The target is a TfoX/Sxy family protein from Hyphomicrobiales.

Target sequence: MAVSKEFAECLREQFSVVPGSETRRMFGGVGVFRHGLMYALGTSGGRLAFKTDSETIPAFEAAHCEEWIHTRANGTTARMGYWYAPDYILDDPEAFEKWAFEAYVTAVRADSRKPAGKRKLK

Starting minibinder: MSSYKEDVIISLEFVGKIENESADELVKKLKSMSEEEAEKYYKEIDKKIFKVPPEKGFWEALLKILFNQ

Predicted complex (target, then binder):
Amino acid sequence: MAVSKEFAECLREQFSVVPGSETRRMFGGVGVFRHGLMYALGTSGGRLAFKTDSETIPAFEAAHCEEWIHTRANGTTARMGYWYAPDYILDDPEAFEKWAFEAYVTAVRADSRKPAGKRKLK
Amino acid sequence: MSSYKEDVIISLEFVGKIENESADELVKKLKSMSEEEAEKYYKEIDKKIFKVPPEKGFWEALLKILFNQ
């Protein structure tokens, strides 16, 4: 099933609580960007995943969230670098803002670790 | 007008994670194939990740990056 325009517009509205965010339909999903950095992804299954790193993963674990993992044919796993959002924030704009902004900060940390010529920021 | 080049770069990173390869190694692998083979290979992996094909412009950009510069 294709990602619907309704789902993409719903995400755009939800992410308006993080000013400067924009959504974009892309490669089988809806990417959420701020200042040129993708920090969240809406999947074809209608689920929302946030970019994570070692600093944010413990909060996702404490909230009993699911990590986005792909199991390869040989039984090994690929960790995609994203975790699915907690369900409770979908109806709580204040909580949504906090979780979404932390994902953006995660994207900023990842960008800051790139060589200067490859950074999106500054 | 959005740039599909950025979409392709992001996608190569995700597909690379599936294939346990860096984006650069994946590009080298794809360039060693014919255009038809590379497209088919990539589409099969992408479908496993997202289940929905990307828009038509994405494939044109991917093939341009791989085979036309």
């Amino acid at each position: 099933m294709a990602v619907s325009k309704e789902f993409a517009e719903c995400l755009r509205e939800q992410f308006s609580v993080v000013p400067g965010s924009e959504t974009r339909r892309m490669f089988g999903g809806v990417g959420v960007f701020r200042h040129g950095l993708m920090y969240a992804l809406g999947t074809s299954g209608g689920r929302l995943a946030f970019k994570t790193d070692s600093e944010t993963i413990p909060a996702f674990e404490a909230a009993h969230c699911e990590e986005w993992i792909h199991t390869r044919a040989n039984g090994t796993t690929a960790r995609m670098g994203y975790w699915y959002a907690p369900d409770y924030i979908l109806d709580d704009p204040e909580a949504f803002e906090k979780w979404a902004f932390e994902a953006y900060v995660t994207a900023v940390r990842a960008d800051s670790r790139k060589p200067a010529g490859k950074r999106k920021l500054k | 007008m959005s740039s599909y080049k950025e979409d392709v770069i992001i996608s190569l990173e995700f597909v690379g994670k599936i294939e346990n390869e860096s984006a650069d190694e994946l590009v080298k692998k794809l360039k060693s194939m014919s255009e038809e083979e590379a497209e088919k290979y990539y589409k099969e992996i992408d479908k496993k990740i997202f289940k929905v094909p990307p828009e038509k412009g994405f494939w044109e950009a991917l093939l341009k990056i791989l085979f036309n510069q």

All structures and binding outcomes here were computed, and none was measured.

## Design 1: I49F

Predicted affinity following I49F was maintained relative to the starting design. In the binder's third helix, Ile49 had only grazed target Trp68, whereas phenylalanine lay against Trp68, His70 and Met80. Binder Ile18 lost Met80, Phe50 lost Trp68 and Ser2 lost its hydrogen bond to target Arg24, so gains and losses may have cancelled. Isoleucine stayed.

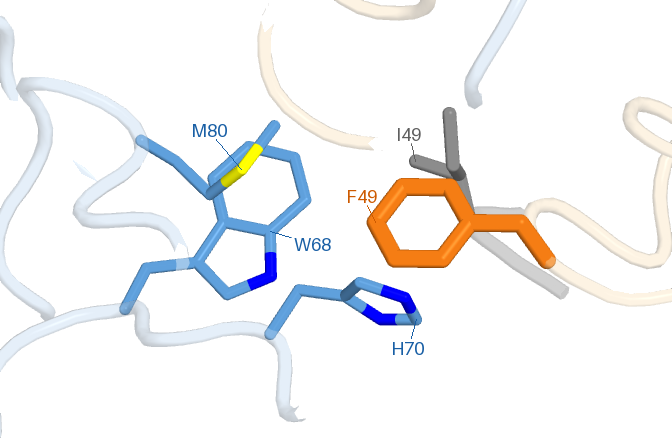
I49F beside target Trp68, His70 and Met80, with the old side chain gray, the new one orange and target residues blue. Only one of the repeated predictions is pictured each time, with dashes for its possible hydrogen bonds; some don't hold up in repeat predictions, and the text doesn't count them.

## Design 2: K17L

According to the model, K17L likely had no effect on binding. In the first helix, leucine kept both Lys17's backbone hydrogen bond to target Arg72 and its contact with Met80. Neither seemed to need a positive charge. The edit was not kept.

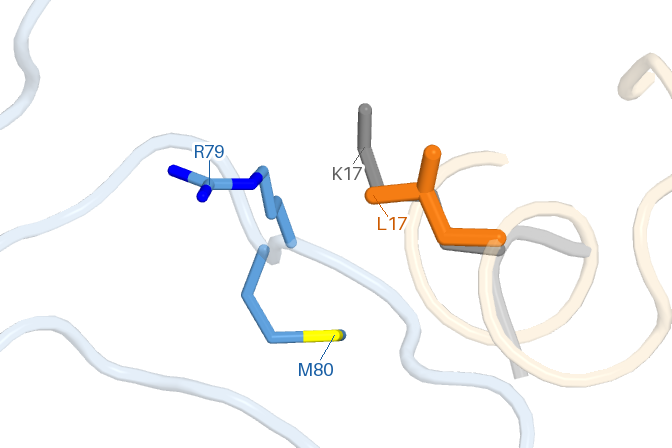
K17L with target Arg79 and Met80.

## Design 3: L12M/I18A

Carrying L12M/I18A, the binder was predicted to attach more firmly, and this became the best design so far. Both positions lie in the first helix. Neither leucine nor methionine at 12 touched the target steadily. Ala18 kept isoleucine's contact with target His70 and backbone hydrogen bond to Arg72, but lost Met80. Other contacts also disappeared, leaving the gain unexplained, and neither edit could be credited alone.

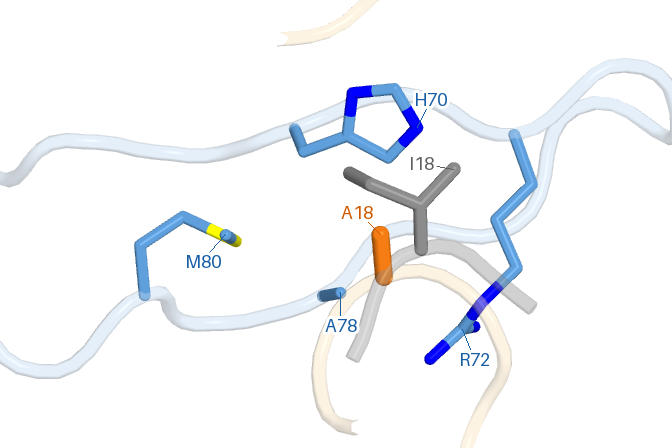
I18A with target His70, Arg72, Ala78 and Met80.

## Design 4: N20S

N20S appeared to leave modelled binding unchanged. Loop residue Asn20 had brushed target Arg72, and the shorter serine made no lasting contact. Neighbouring binder Glu19 picked up Arg72 and a hydrogen bond to His70, while Ala18 reached Met80, with no net benefit. Asparagine stayed.

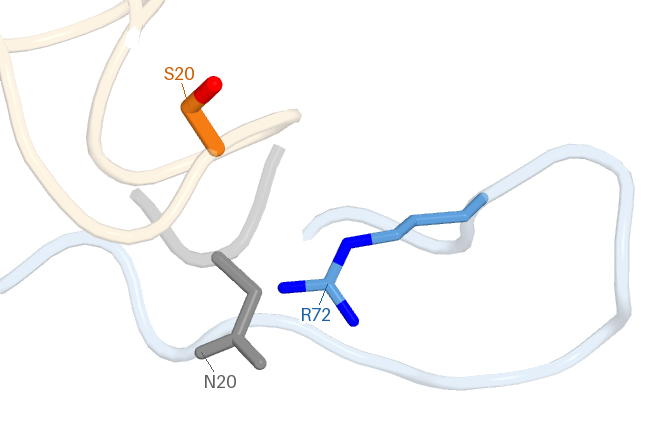
N20S with target Arg72.

## Design 5: F50Y

The F50Y variant was expected to bind far more weakly than the best design so far, and was discarded. Phe50, in the third helix, had rested against target Phe27 and Trp68, with a backbone hydrogen bond to Ser44. The variant could not be placed reliably, but a hydroxyl plausibly suited this aromatic patch poorly.

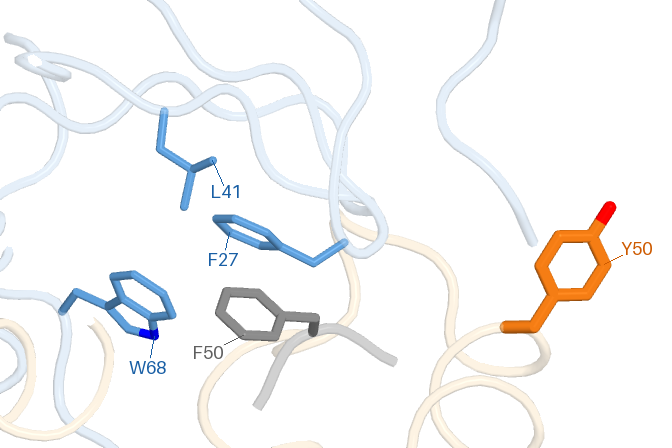
F50Y laid onto the earlier design's pose, with target Phe27, Leu41 and Trp68.

## Design 6: I10T

Computed affinity after I10T fell far below that of the best design so far. From the first helix, Ile10 had nestled among target Met26, Phe27 and Phe33. No dependable complex emerged with threonine, which was probably too small and polar for that hydrophobic surface. Isoleucine stayed.

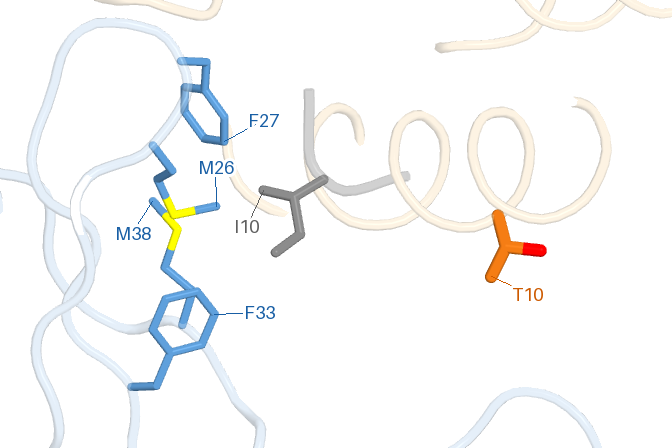
I10T laid onto the earlier design's pose, with target Met26, Phe27, Phe33 and Met38.

## Design 7: D7V

By the model's account, D7V likely diminished binding severely. Asp7, in the first helix, had formed a salt bridge with target Arg24 and leaned against Met26. The variant's placement was uncertain, but valine cannot pair with arginine, which suggests the charge mattered. The edit was dropped.

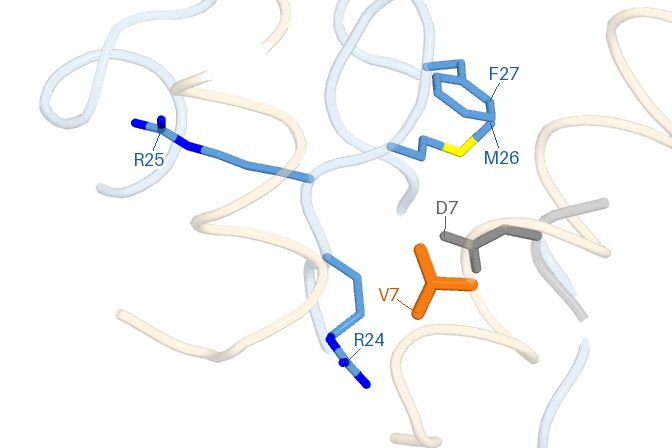
D7V with target Arg24, Arg25, Met26 and Phe27.

## Design 8: F14M

With F14M, the binder was predicted to attach much less firmly, and no trustworthy binding mode was found. Phe14 had projected from the first helix into a pocket of target Met38, Trp68, Met80 and Tyr82. Flexible methionine presumably could not fill it as a flat ring did. Phenylalanine stayed.

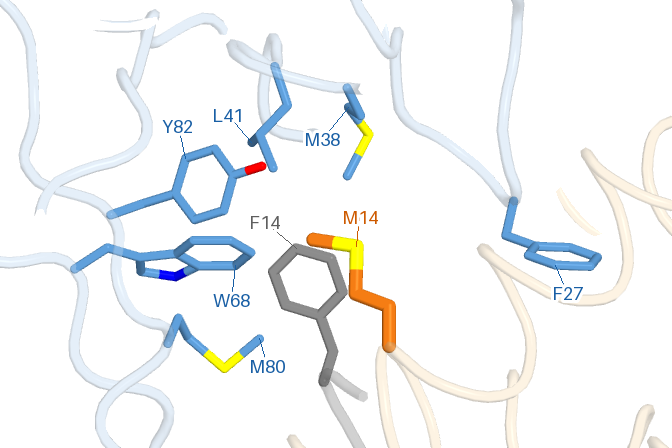
F14M with target Phe27, Met38, Leu41, Trp68, Met80 and Tyr82.

## Design 9: F50M

F50M appeared to impair predicted binding greatly and was set aside. It removed the ring lying against target Phe27 and Trp68, and the model could not settle on a complex. Together with the tyrosine result, this suggested a need for a side chain both aromatic and nonpolar.

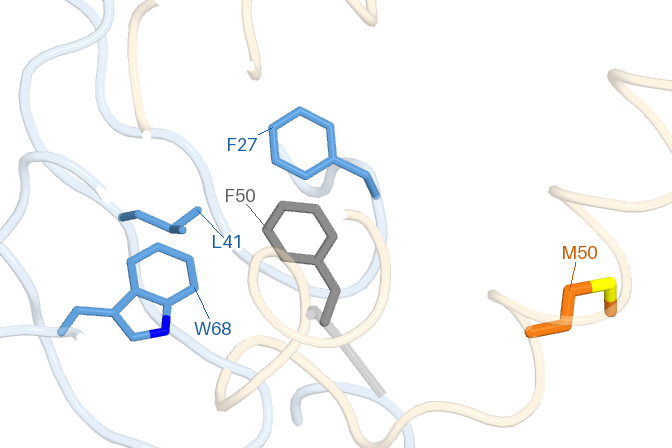
F50M laid onto the earlier design's pose, with target Phe27, Leu41 and Trp68.

## Design 10: I10W/K17Y

The I10W/K17Y variant was expected to bind much more weakly than the best design so far. It had no reliable placement and was discarded. Tryptophan may have crowded Ile10's site among target Met26, Phe27 and Phe33. Tyrosine, however, also replaced a lysine that had touched Met80 and hydrogen-bonded to its backbone, so either edit could have been responsible.

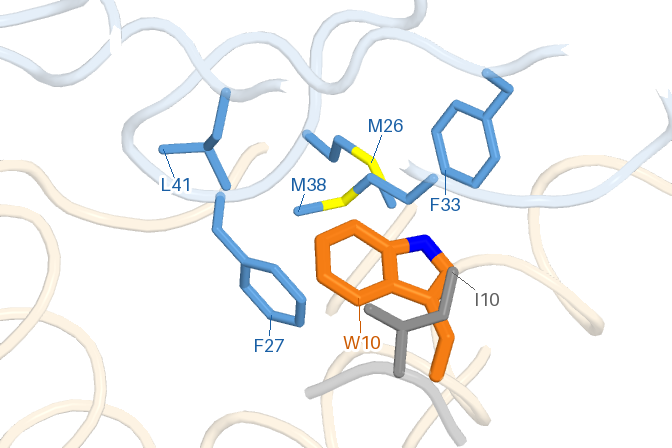
I10W with target Met26, Phe27, Phe33, Met38 and Leu41.

## Design 11: I9E

Predicted affinity following I9E rose sharply, making this the best design so far. Neither residue at this first-helix position held a steady target contact, and the only addition was binder Ile49 meeting target Met80, which hardly explained so large a gain. Glutamate may have suited solvent exposure better, or complemented the target's basic residues from a distance.

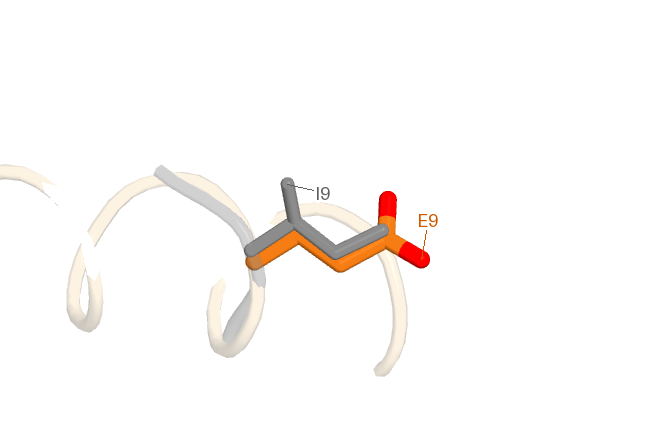
I9E, with no target residue close enough to be drawn.

## Design 12: K17M/K51H

From what the model said, K17M/K51H likely diminished binding, and neither edit was kept. Met17 still touched target Met80 but lacked lysine's backbone hydrogen bond to Arg72. In the loop, Lys51 had skimmed target Ser44, and histidine skimmed Ser44 and Met1. Binder Ala18 gained Met80. The missing hydrogen bond was a plausible cause, though the edits were not tested separately.

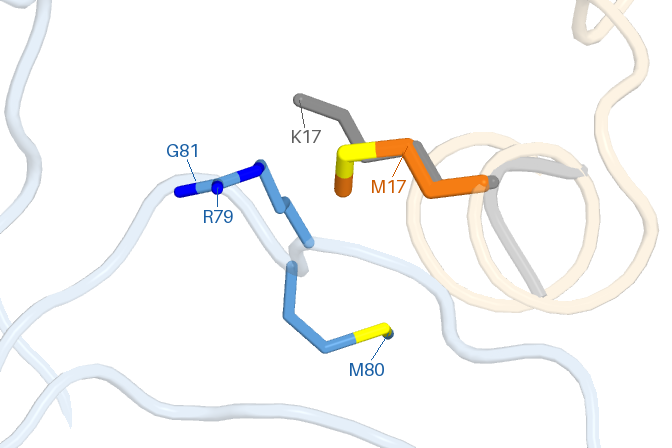
K17M with target Arg79, Met80 and Gly81.

## Design 13: F14W

Carrying F14W, the binder was predicted to hold the target far less firmly. Tryptophan retained phenylalanine's contacts with target Phe27, Met38, Trp68, Met80 and Tyr82 and added Leu41, but the binder shifted. Since methionine had also fared badly, the pocket seemed closely matched to phenylalanine, which stayed.

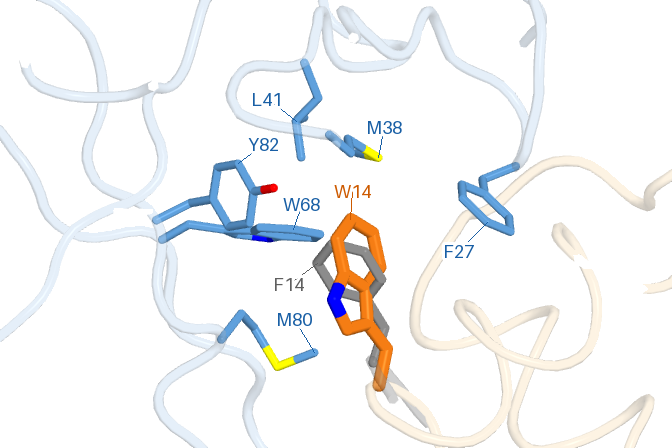
F14W with target Phe27, Met38, Leu41, Trp68, Met80 and Tyr82.

## Design 14: K48R

K48R appeared to weaken modelled binding greatly and was dropped. In the third helix, Lys48 had made glancing contact with target His70, while arginine settled against His70 and Ala73. Although further contacts formed elsewhere, binder Glu6 lost its salt bridges to target Arg24 and Lys120, and Ile10 lost Phe27. Loosening the first helix's hold probably outweighed the gains.

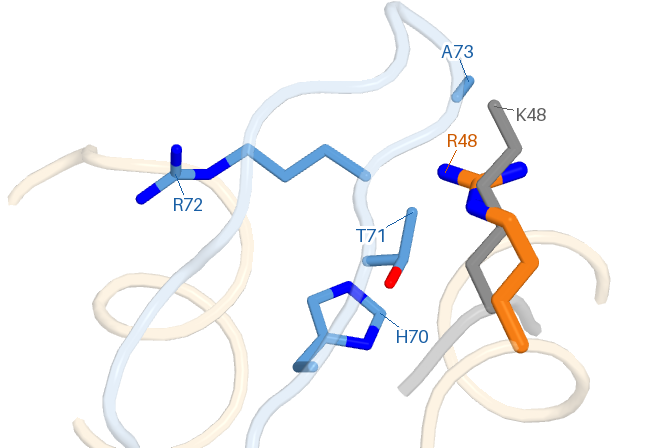
K48R with target His70, Thr71, Arg72 and Ala73.

## Design 15: A18Y

The A18Y variant was expected to bind more strongly than the best design so far, and replaced it. Like alanine, tyrosine touched target His70 and made a backbone hydrogen bond to Arg72, while binder Lys48 gained a backbone hydrogen bond to His70. That bond, or a ring against the histidine, may have helped. Bulk alone was an unlikely explanation, since the design that trimmed Ile18 to alanine had also improved.

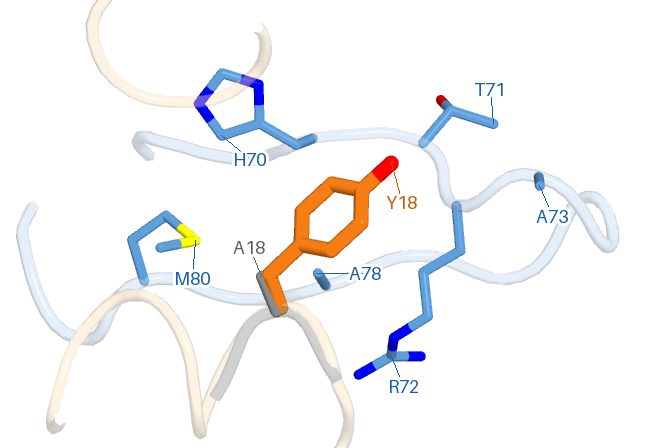
A18Y with target His70, Thr71, Arg72, Ala73, Ala78 and Met80.

## Design 16: E55D

Computed affinity after E55D matched that of the best design so far. This loop glutamate had formed a salt bridge with target Arg25 in the starting design, but by now had no persistent contact, and neither did aspartate. Glutamate stayed.

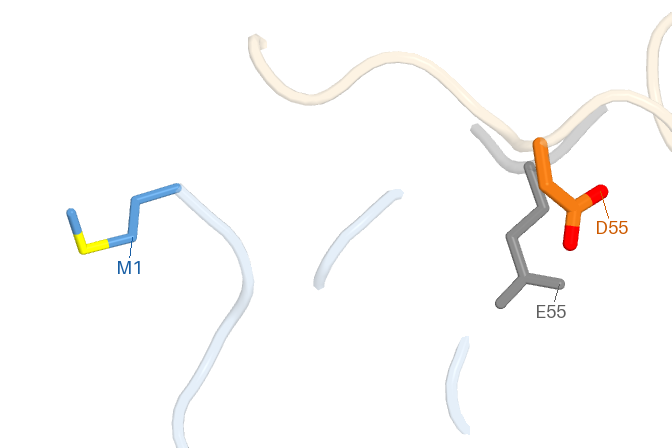
E55D with target Met1.

## Design 17: F50Y

On this newer background, the model indicated that F50Y likely diminished binding again, though less drastically. Tyrosine kept target Phe27 but lost Trp68 and the backbone hydrogen bond to Ser44, while binder Phe14 gained Leu41. Accommodating the hydroxyl may have unseated the residue. Phenylalanine stayed.

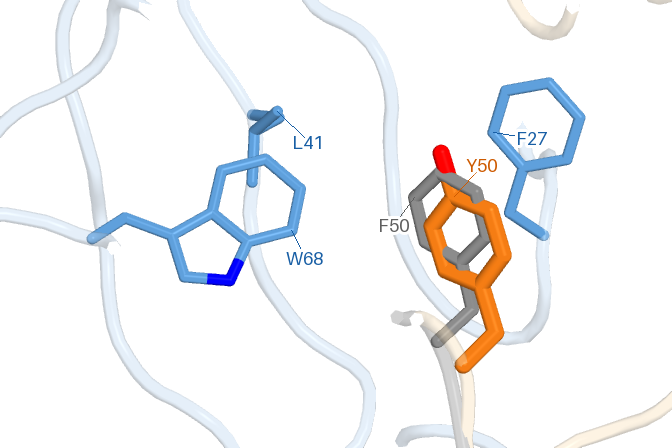
F50Y with target Phe27, Leu41 and Trp68.

## Design 18: K17L

Carrying K17L, the binder was predicted to attach as firmly as the best design so far. Leucine again preserved the backbone hydrogen bond to target Arg72 and the contact with Met80, consistent with the charge being dispensable. The edit was not kept.

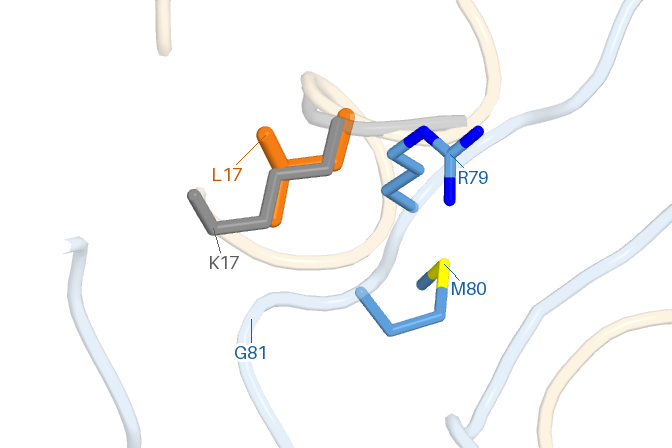
K17L with target Arg79, Met80 and Gly81.

## What the target wants

The best overall was design 15, carrying I9E/L12M/I18Y relative to the start. It had a confidently modelled interface and far stronger predicted binding than the starting design.

Final sequence: MSSYKEDVEISMEFVGKYENESADELVKKLKSMSEEEAEKYYKEIDKKIFKVPPEKGFWEALLKILFNQ

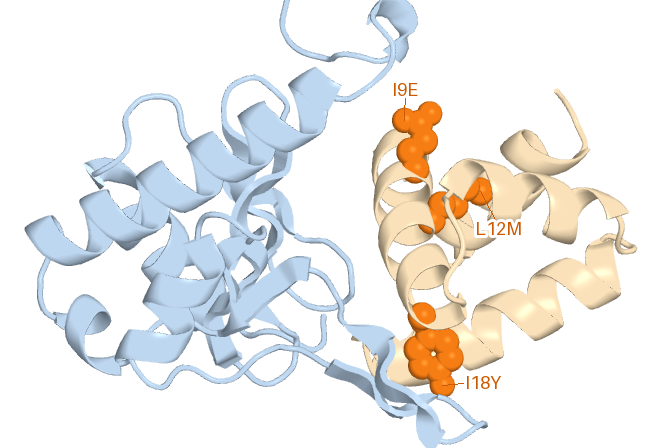
The final complex, with the target pale blue, the binder pale orange and side chains that differ from the start as orange spheres.

The predictions favored a closely fitted hydrophobic core. That meant isoleucine at binder position 10 against target Met26, Phe27, Phe33 and Met38, phenylalanine at 14 among Phe27, Met38, Trp68, Met80 and Tyr82, and phenylalanine at 50 against Phe27 and Trp68.

Around this core, they favored acidic side chains, particularly binder Asp7 facing target Arg24. Binder Glu6 also paired with target Arg24 and Lys120, Glu13 with Lys114, and Asp24 with Lys118, though these were never edited. Glutamate was preferred at 9 despite making no steady contact. Along the target strand bearing His70 and Arg72, the preferred arrangement had tyrosine at 18 and backbone hydrogen bonds from binder residues 17, 18, 48 and 49, with lysine or leucine serving equally at 17.

The predictions argued against removing the charge at 7, putting a small polar residue at 10, replacing either core phenylalanine even with a close relative, and using arginine at 48. Extra contacts at one position brought no predicted benefit when they displaced the binder or came at the cost of its established contacts.